User: How can a nanobody grip a site where greasy helical side chains lie beside positively charged ones? The target is a lysophospholipase L1-like esterase from Thermotogota.

Target sequence: MNTVVCIGDSITYGRVGVSYFEMLKSEFGGKYRFINSGINGNLSYDVLKRIDGVTSLKPDIAVLLVGTNDVWATYSEKTMKAYIRKNRLPERPSKESYARNFAEILQRLKTASIAHIGVMSLPLITEEPEHILFKRSVEYSELIKKITSQMDLCYIDLNERQRDYLTKNKKSPSSGREVSWEFTLRIIFKHILLRKSWDALSQENGFLLTVDHVHQNSTGAALIKDCASEFLKRL

Starting nanobody: QLQLVESGGGLVQAGGSMRLSCAASGFSDNQIMGWHRQAPGKQRELVAKIFGTITVYDDSVKGRFTISRDNTKNTVYLQMNSLKVEDTAVYYCAAAELRGSYYDLYWGQGTQVTVSS

Backbone model:
Amino acid sequence: MNTVVCIGDSITYGRVGVSYFEMLKSEFGGKYRFINSGINGNLSYDVLKRIDGVTSLKPDIAVLLVGTNDVWATYSEKTMKAYIRKNRLPERPSKESYARNFAEILQRLKTASIAHIGVMSLPLITEEPEHILFKRSVEYSELIKKITSQMDLCYIDLNERQRDYLTKNKKSPSSGREVSWEFTLRIIFKHILLRKSWDALSQENGFLLTVDHVHQNSTGAALIKDCASEFLKRL
Amino acid sequence: QLQLVESGGGLVQAGGSMRLSCAASGFSDNQIMGWHRQAPGKQRELVAKIFGTITVYDDSVKGRFTISRDNTKNTVYLQMNSLKVEDTAVYYCAAAELRGSYYDLYWGQGTQVTVSS
């Protein structure tokens, strides 16, 4: 049975929010063996540092989704310093350091005898098109598309898919929502202690795709799963 | 490294009482503690959770079970009264350590509780 590794961060790890990985595993579990290589808080640097360990598992198929934390790190000096300290980063995260690290990740995957490599653009960060994190998720996704195409790897257009969904389904801004790690922590608290489902929390806060601007509700996770599923079905 | 060690399980007659203990080591103060149980052939289910003075119970145990915490001993207790045969299960201590934008989940080894009729 061929092996699929999904490489990424907390969105792939799937403990906070609805797990696209579990949806994908459920859809294809009779055909593929799935490996979750998501690690909470990973930036492109962290994935690059561990990528040889991932490729040593000799997967037949790889699906890469990394960069959301790279974007988050740029939000403020507070978030920048927290990521540098927590992840022991050798430099300040930037679009330039992301591009360098991301290209090296793809090169390592390409030379690891993996038969099929799918490279996802980023899910949206916030659902407000004028928010700087939203704009940067688009900007970094355009960079992902460029690098992936230059290296002749399969680009999976997740960011475009989520933007299209938002355009078709969102009638007015959800202005006034806090964008912070503290907001996410309160969501986690409600889920764990008060036993509220991710979808209930998402609905209470008026989100279409997420529970906390980043981690996915069922709709958001299904869009990620559908993108990965379409890639797997073409193989 | 966070470790959870349960004790206090065993055999008890229906209508009886039992107290479970969970000793925690390596904890920060930023965690939600709780008890889950798994009966044969069933999925693991929540029994009770505690964070500070806030407690949450599954409907099946409300009024019969009490969760409590001794901060000086870093120990969580589950007092189980008016036990029913349906309460027979392996009881697991659990901790959710909150880490800003995510959490880590830890489990104990489990302790068997058997309620005889």

Model: It has to cover the nonpolar surface while leaving those charges either in water or with a partner. All structures and outcomes here are computed, and none is measured. Numbering is sequential along each chain rather than by an antibody scheme.

Initially, the binder's CDR1 and CDR2 loops rest against target F189, I192 and L193, while CDR3 reaches across to target R15, V16, W181 and I188. Each variant alters the template, meaning the best design so far.

User: What happens with F51->G in CDR2 and R99->H in CDR3?

Model: This variant is a better predicted binder and becomes the template. Glycine gives up the ring's packing against target F189 and L193, while binder I54 gains contact with F189. H99 grazes target K86, where arginine had no steady partner, and binder S101 loosens from target W181 and T184. These contacts don't explain the gain, and neither change can be credited alone.

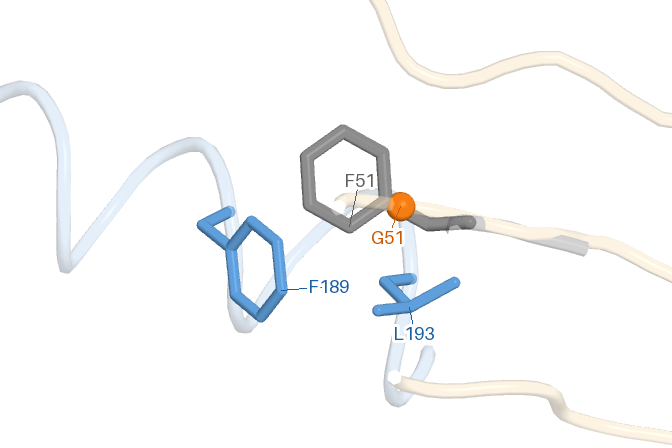
F51->G beside target F189 and L193, with the old side chain gray, the new one orange and target residues blue. These views use one predicted model apiece and draw its polar contacts as dashes; a bond that most other predictions lack is treated as absent in the text.

User: What about G100->V and L105->F, both in CDR3?

Model: The pair makes a poorer predicted binder and is dropped. Valine settles against target W181, which glycine only brushed, and position 105 still just skims target R15. Framework L46 loses target R195, and binder K49 comes near that arginine, so repulsion between positive charges may contribute.

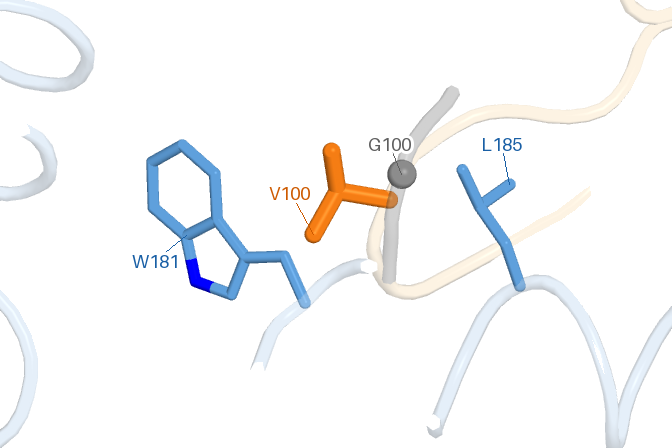
G100->V with target W181 and L185.

User: And Y103->W in CDR3?

Model: It is a far poorer predicted binder, so tyrosine stays. Y103 nestles among target R15, V16, I188 and I192, whereas the variant has no reliable placement on the target. The larger indole may not fit that space.

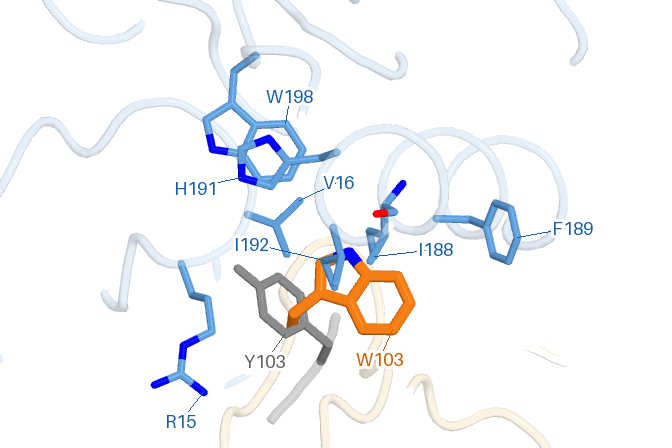
Y103->W overlaid on the template's pose, near target R15, V16, I188 and I192.

User: How do G100->D and S101->A fare in CDR3?

Model: They give a better predicted binder, and both carry forward. Aspartate lies against target W181, firming up glycine's faint contact, and binder L98 gains target F189. Alanine, like serine, only skims target T184 and I188. The loop may sit more snugly, though the two changes' shares are unclear.

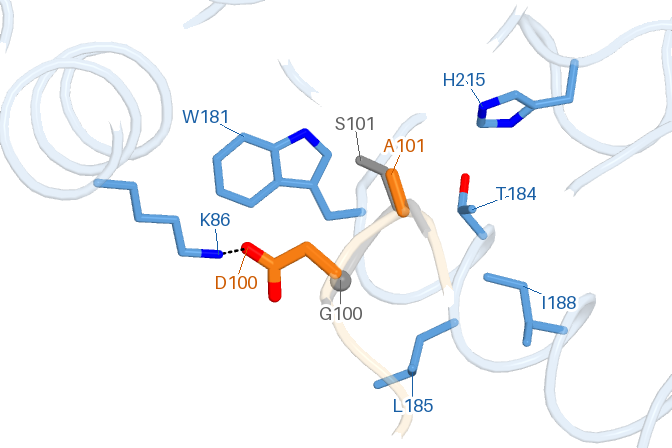
G100->D and S101->A among target K86, W181, T184 and I188.

User: Suppose A101->S is paired with D104->Q, also in CDR3?

Model: The result is a poorer predicted binder, and the template stands. Serine keeps alanine's light contacts, while glutamine grazes target Y13 and R15. Binder A96 loses target I192, and binder Y103 loses its backbone hydrogen bond to R15. Removing a negative charge near that arginine could matter, but it isn't tested alone.

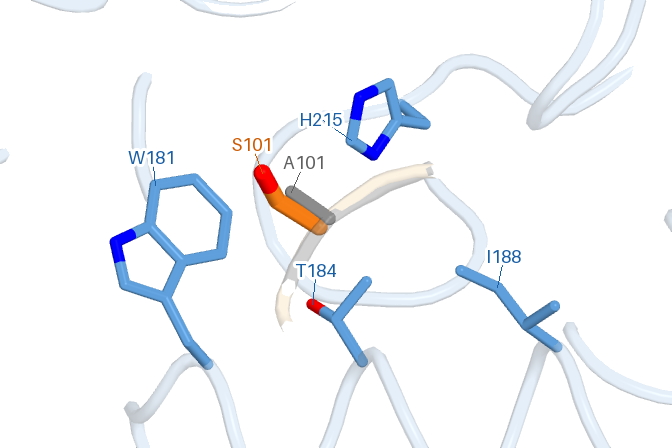
A101->S near target W181, T184, I188 and H215.

User: What does L105->D do by itself?

Model: It yields a much poorer predicted binder and is discarded. Leucine only brushes target R15, and an acid might seem a natural partner there, yet no dependable pose emerges. So slight a contact doesn't explain the loss.

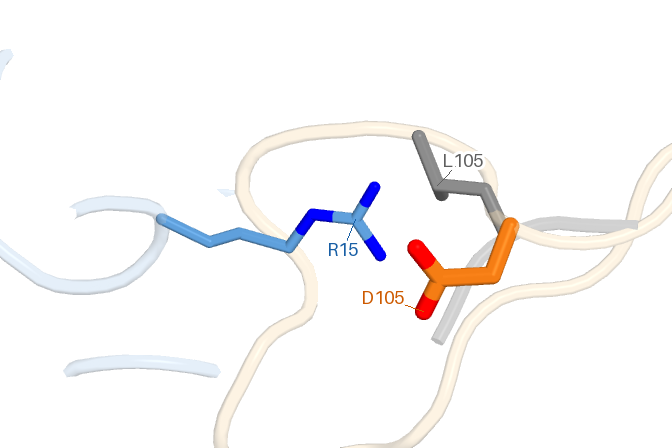
L105->D overlaid on the template's pose beside target R15.

User: What if G51->F restores the CDR2 ring?

Model: Predicted binding is about the same, so glycine stays. The ring again covers target F189 and L193, and binder D58 gains a salt bridge to target R195, but binder L98 loses target I188 and F189. The gains and losses may cancel.

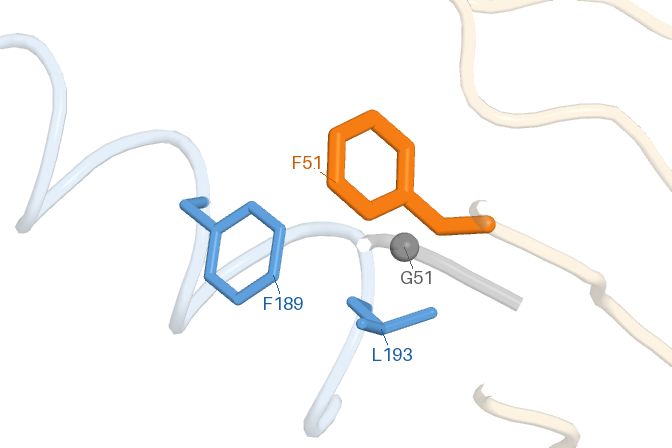
G51->F beside target F189 and L193.

User: And A101->Y in CDR3?

Model: This is a better predicted binder and the new template. Alanine hardly reached the surface, whereas tyrosine presses against target G41, W181 and T184. Its broad ring probably fills space that a methyl group leaves empty. In this template, binder D100 also forms a salt bridge with target K86.

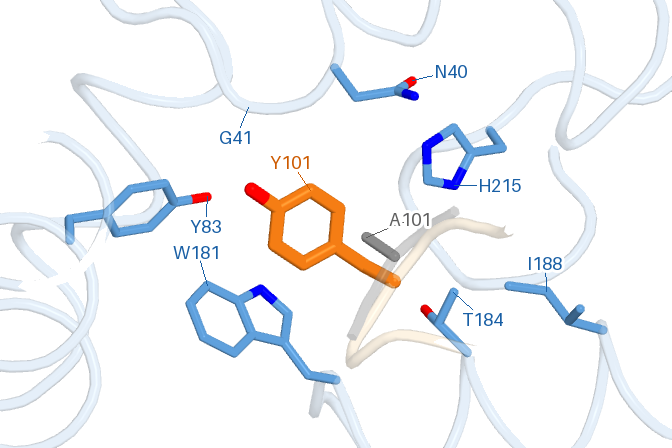
A101->Y among target G41, W181 and T184.

User: What comes of A96->I with D100->L, both in CDR3?

Model: A far poorer predicted binder results, and neither is kept. Position 96 still touches target I192. Leucine contacts target W181, E182 and L185, with a backbone hydrogen bond to L185, but forfeits the salt bridge to target K86, which binder Y102 now engages. Binder L98 loses target F189, and binder L105 loses target R15. The missing charge or the extra bulk at 96 may shift the loop.

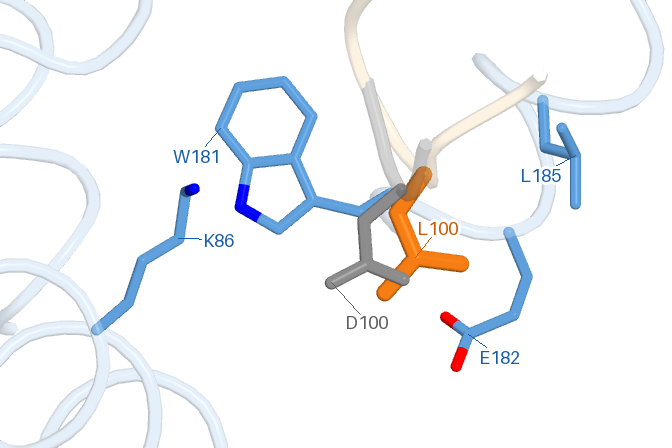
D100->L with target K86, W181, E182 and L185.

User: How about Y101->K and Y103->N?

Model: That variant is a much poorer predicted binder and is set aside. It removes one ring from target G41, W181 and T184, and another from target R15, V16, I188 and I192. No trustworthy pose remains, plausibly because these polar replacements cannot cover the same surface.

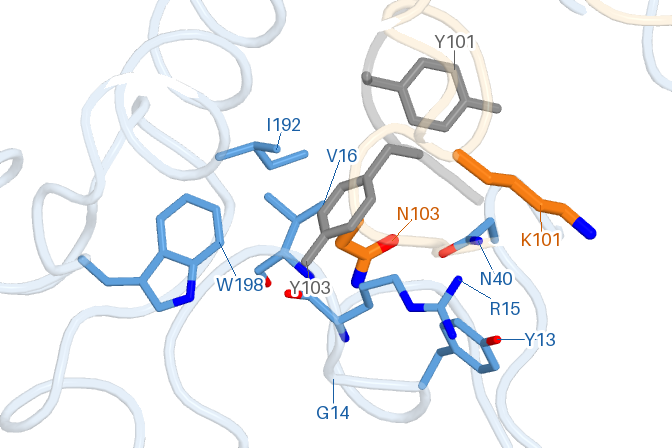
Y101->K and Y103->N overlaid on the template's pose, near target R15, V16, N40 and I192.

User: And D100->L with Y103->L?

Model: Together they make a far poorer predicted binder, leaving the template unchanged. The acid facing target K86 and the ring beside target R15 and I188 both go, and the placement becomes uncertain. Hydrophobicity alone may not suffice at 103, though either change could be responsible.

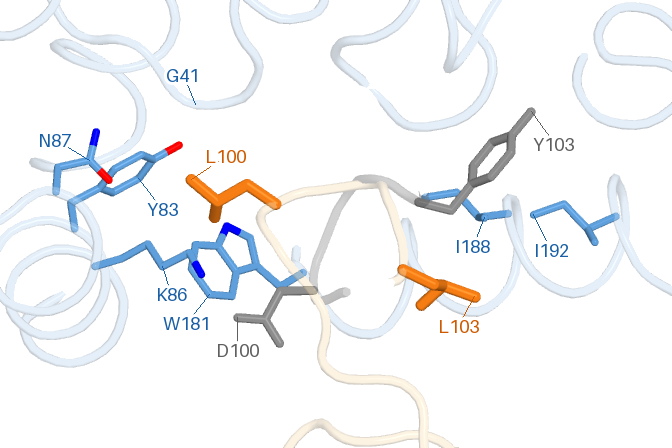
D100->L and Y103->L with target K86, W181, I188 and I192.

User: What about K49->D in CDR2 alongside Y103->W?

Model: It is a much poorer predicted binder and goes no further. In the template, K49 donates a hydrogen bond to the backbone of target I192 and leans on target L193. Aspartate is shorter and no such donor. The variant lacks a credible pose, but so does Y103->W alone, leaving the cost of K49->D unknown.

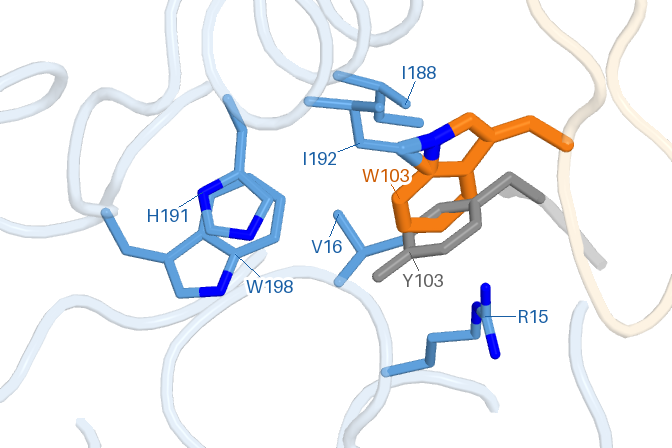
Y103->W among target R15, V16, I188, I192 and W198.

User: How do G51->E and D100->S turn out?

Model: They produce a far poorer predicted binder and are dropped. Glutamate lies against target F189 and L193, which glycine scarcely reached, and binder I54 loses F189. Serine keeps target W181 but not the salt bridge to target K86. Placing charge on a greasy patch and breaking an ion pair are both plausible costs.

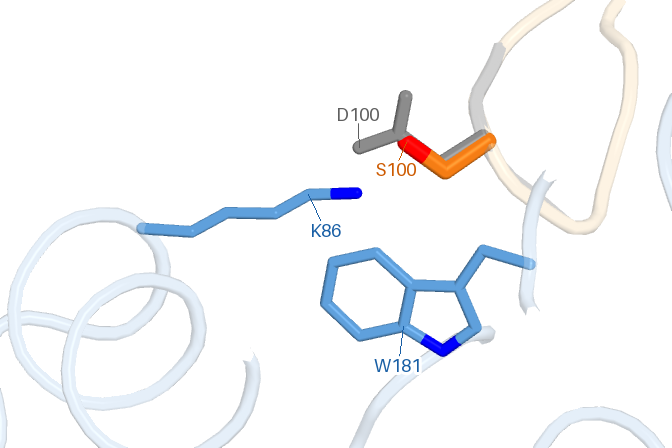
D100->S beside target K86 and W181.

User: What follows from H99->Y and Y101->G?

Model: This is a much poorer predicted binder, so the template holds. Position 99 remains peripheral. Glycine trades the ring's packing on target G41, W181 and T184 for a backbone hydrogen bond to target H215, and target K86 swaps binder D100 for Y102. Losing the ring and salt bridge likely hurts, although H99->Y may contribute.

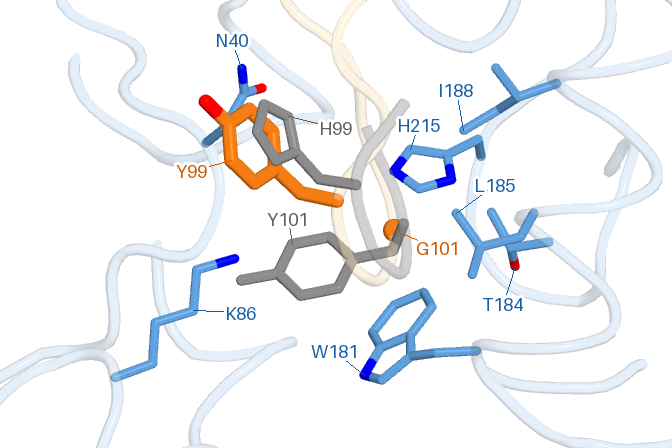
H99->Y and Y101->G near target K86, W181, T184 and H215.

User: And Y101->G with L105->D?

Model: The variant is a poorer predicted binder and isn't adopted. Aspartate forms a salt bridge with target R15, where leucine rested, but binder Y103 loses its backbone hydrogen bond to that arginine. Glycine only skims target W181 and T184. The new ion pair apparently cannot offset what is lost.

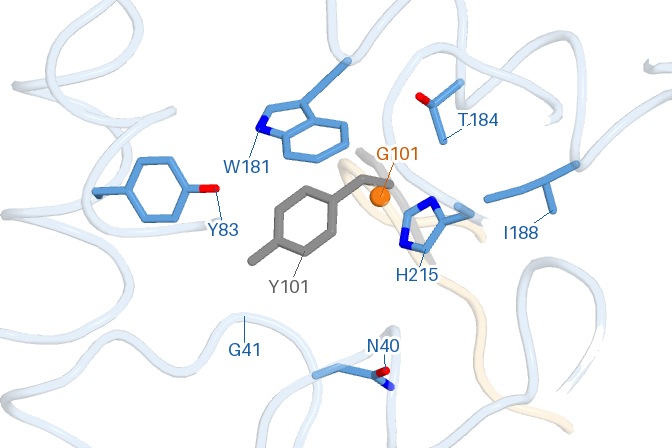
Y101->G with target G41, W181, T184 and H215.

User: Which design comes out best overall?

Model: The one carrying F51->G, R99->H, G100->D and S101->Y relative to the start. It is a far better predicted binder than the original, with moderate confidence in its modelled interface.

Final nanobody: QLQLVESGGGLVQAGGSMRLSCAASGFSDNQIMGWHRQAPGKQRELVAKIGGTITVYDDSVKGRFTISRDNTKNTVYLQMNSLKVEDTAVYYCAAAELHDYYYDLYWGQGTQVTVSS

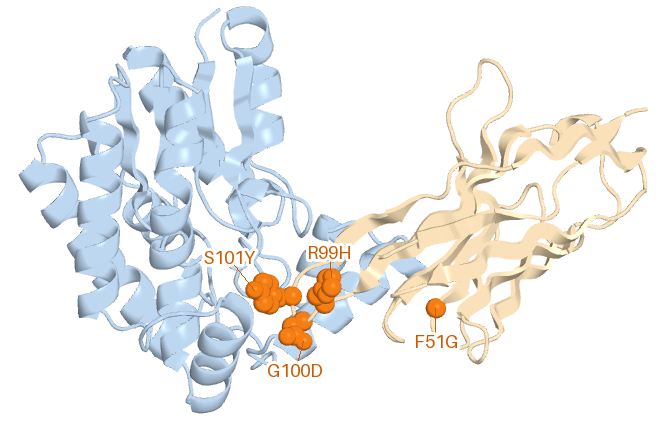
The final complex, with the target pale blue, the binder pale orange and side chains that differ from the start as orange spheres.

User: What does this target want from a binder?

Model: The predictions favor nonpolar cover for target F189, I192 and L193, supplied by binder I32, I54, V56, A96 and L98, with binder K49 bonding to the target backbone. In CDR3 they favor two tyrosines, each supported by a single change: Y101 against target G41, W181 and T184, and Y103 among target R15, V16, I188 and I192. Acids at binder 100 and 104 pair with target K86 and R15 respectively, though their value is inferred from combined changes. Binder 51 accepts glycine or phenylalanine.

The clearest things to avoid in the binder are tryptophan at 103 and aspartate in place of L105, despite the nearby target arginine. Combined changes also argue against removing either tyrosine, neutralizing D100 or D104, or putting glutamate at 51 against the nonpolar patch.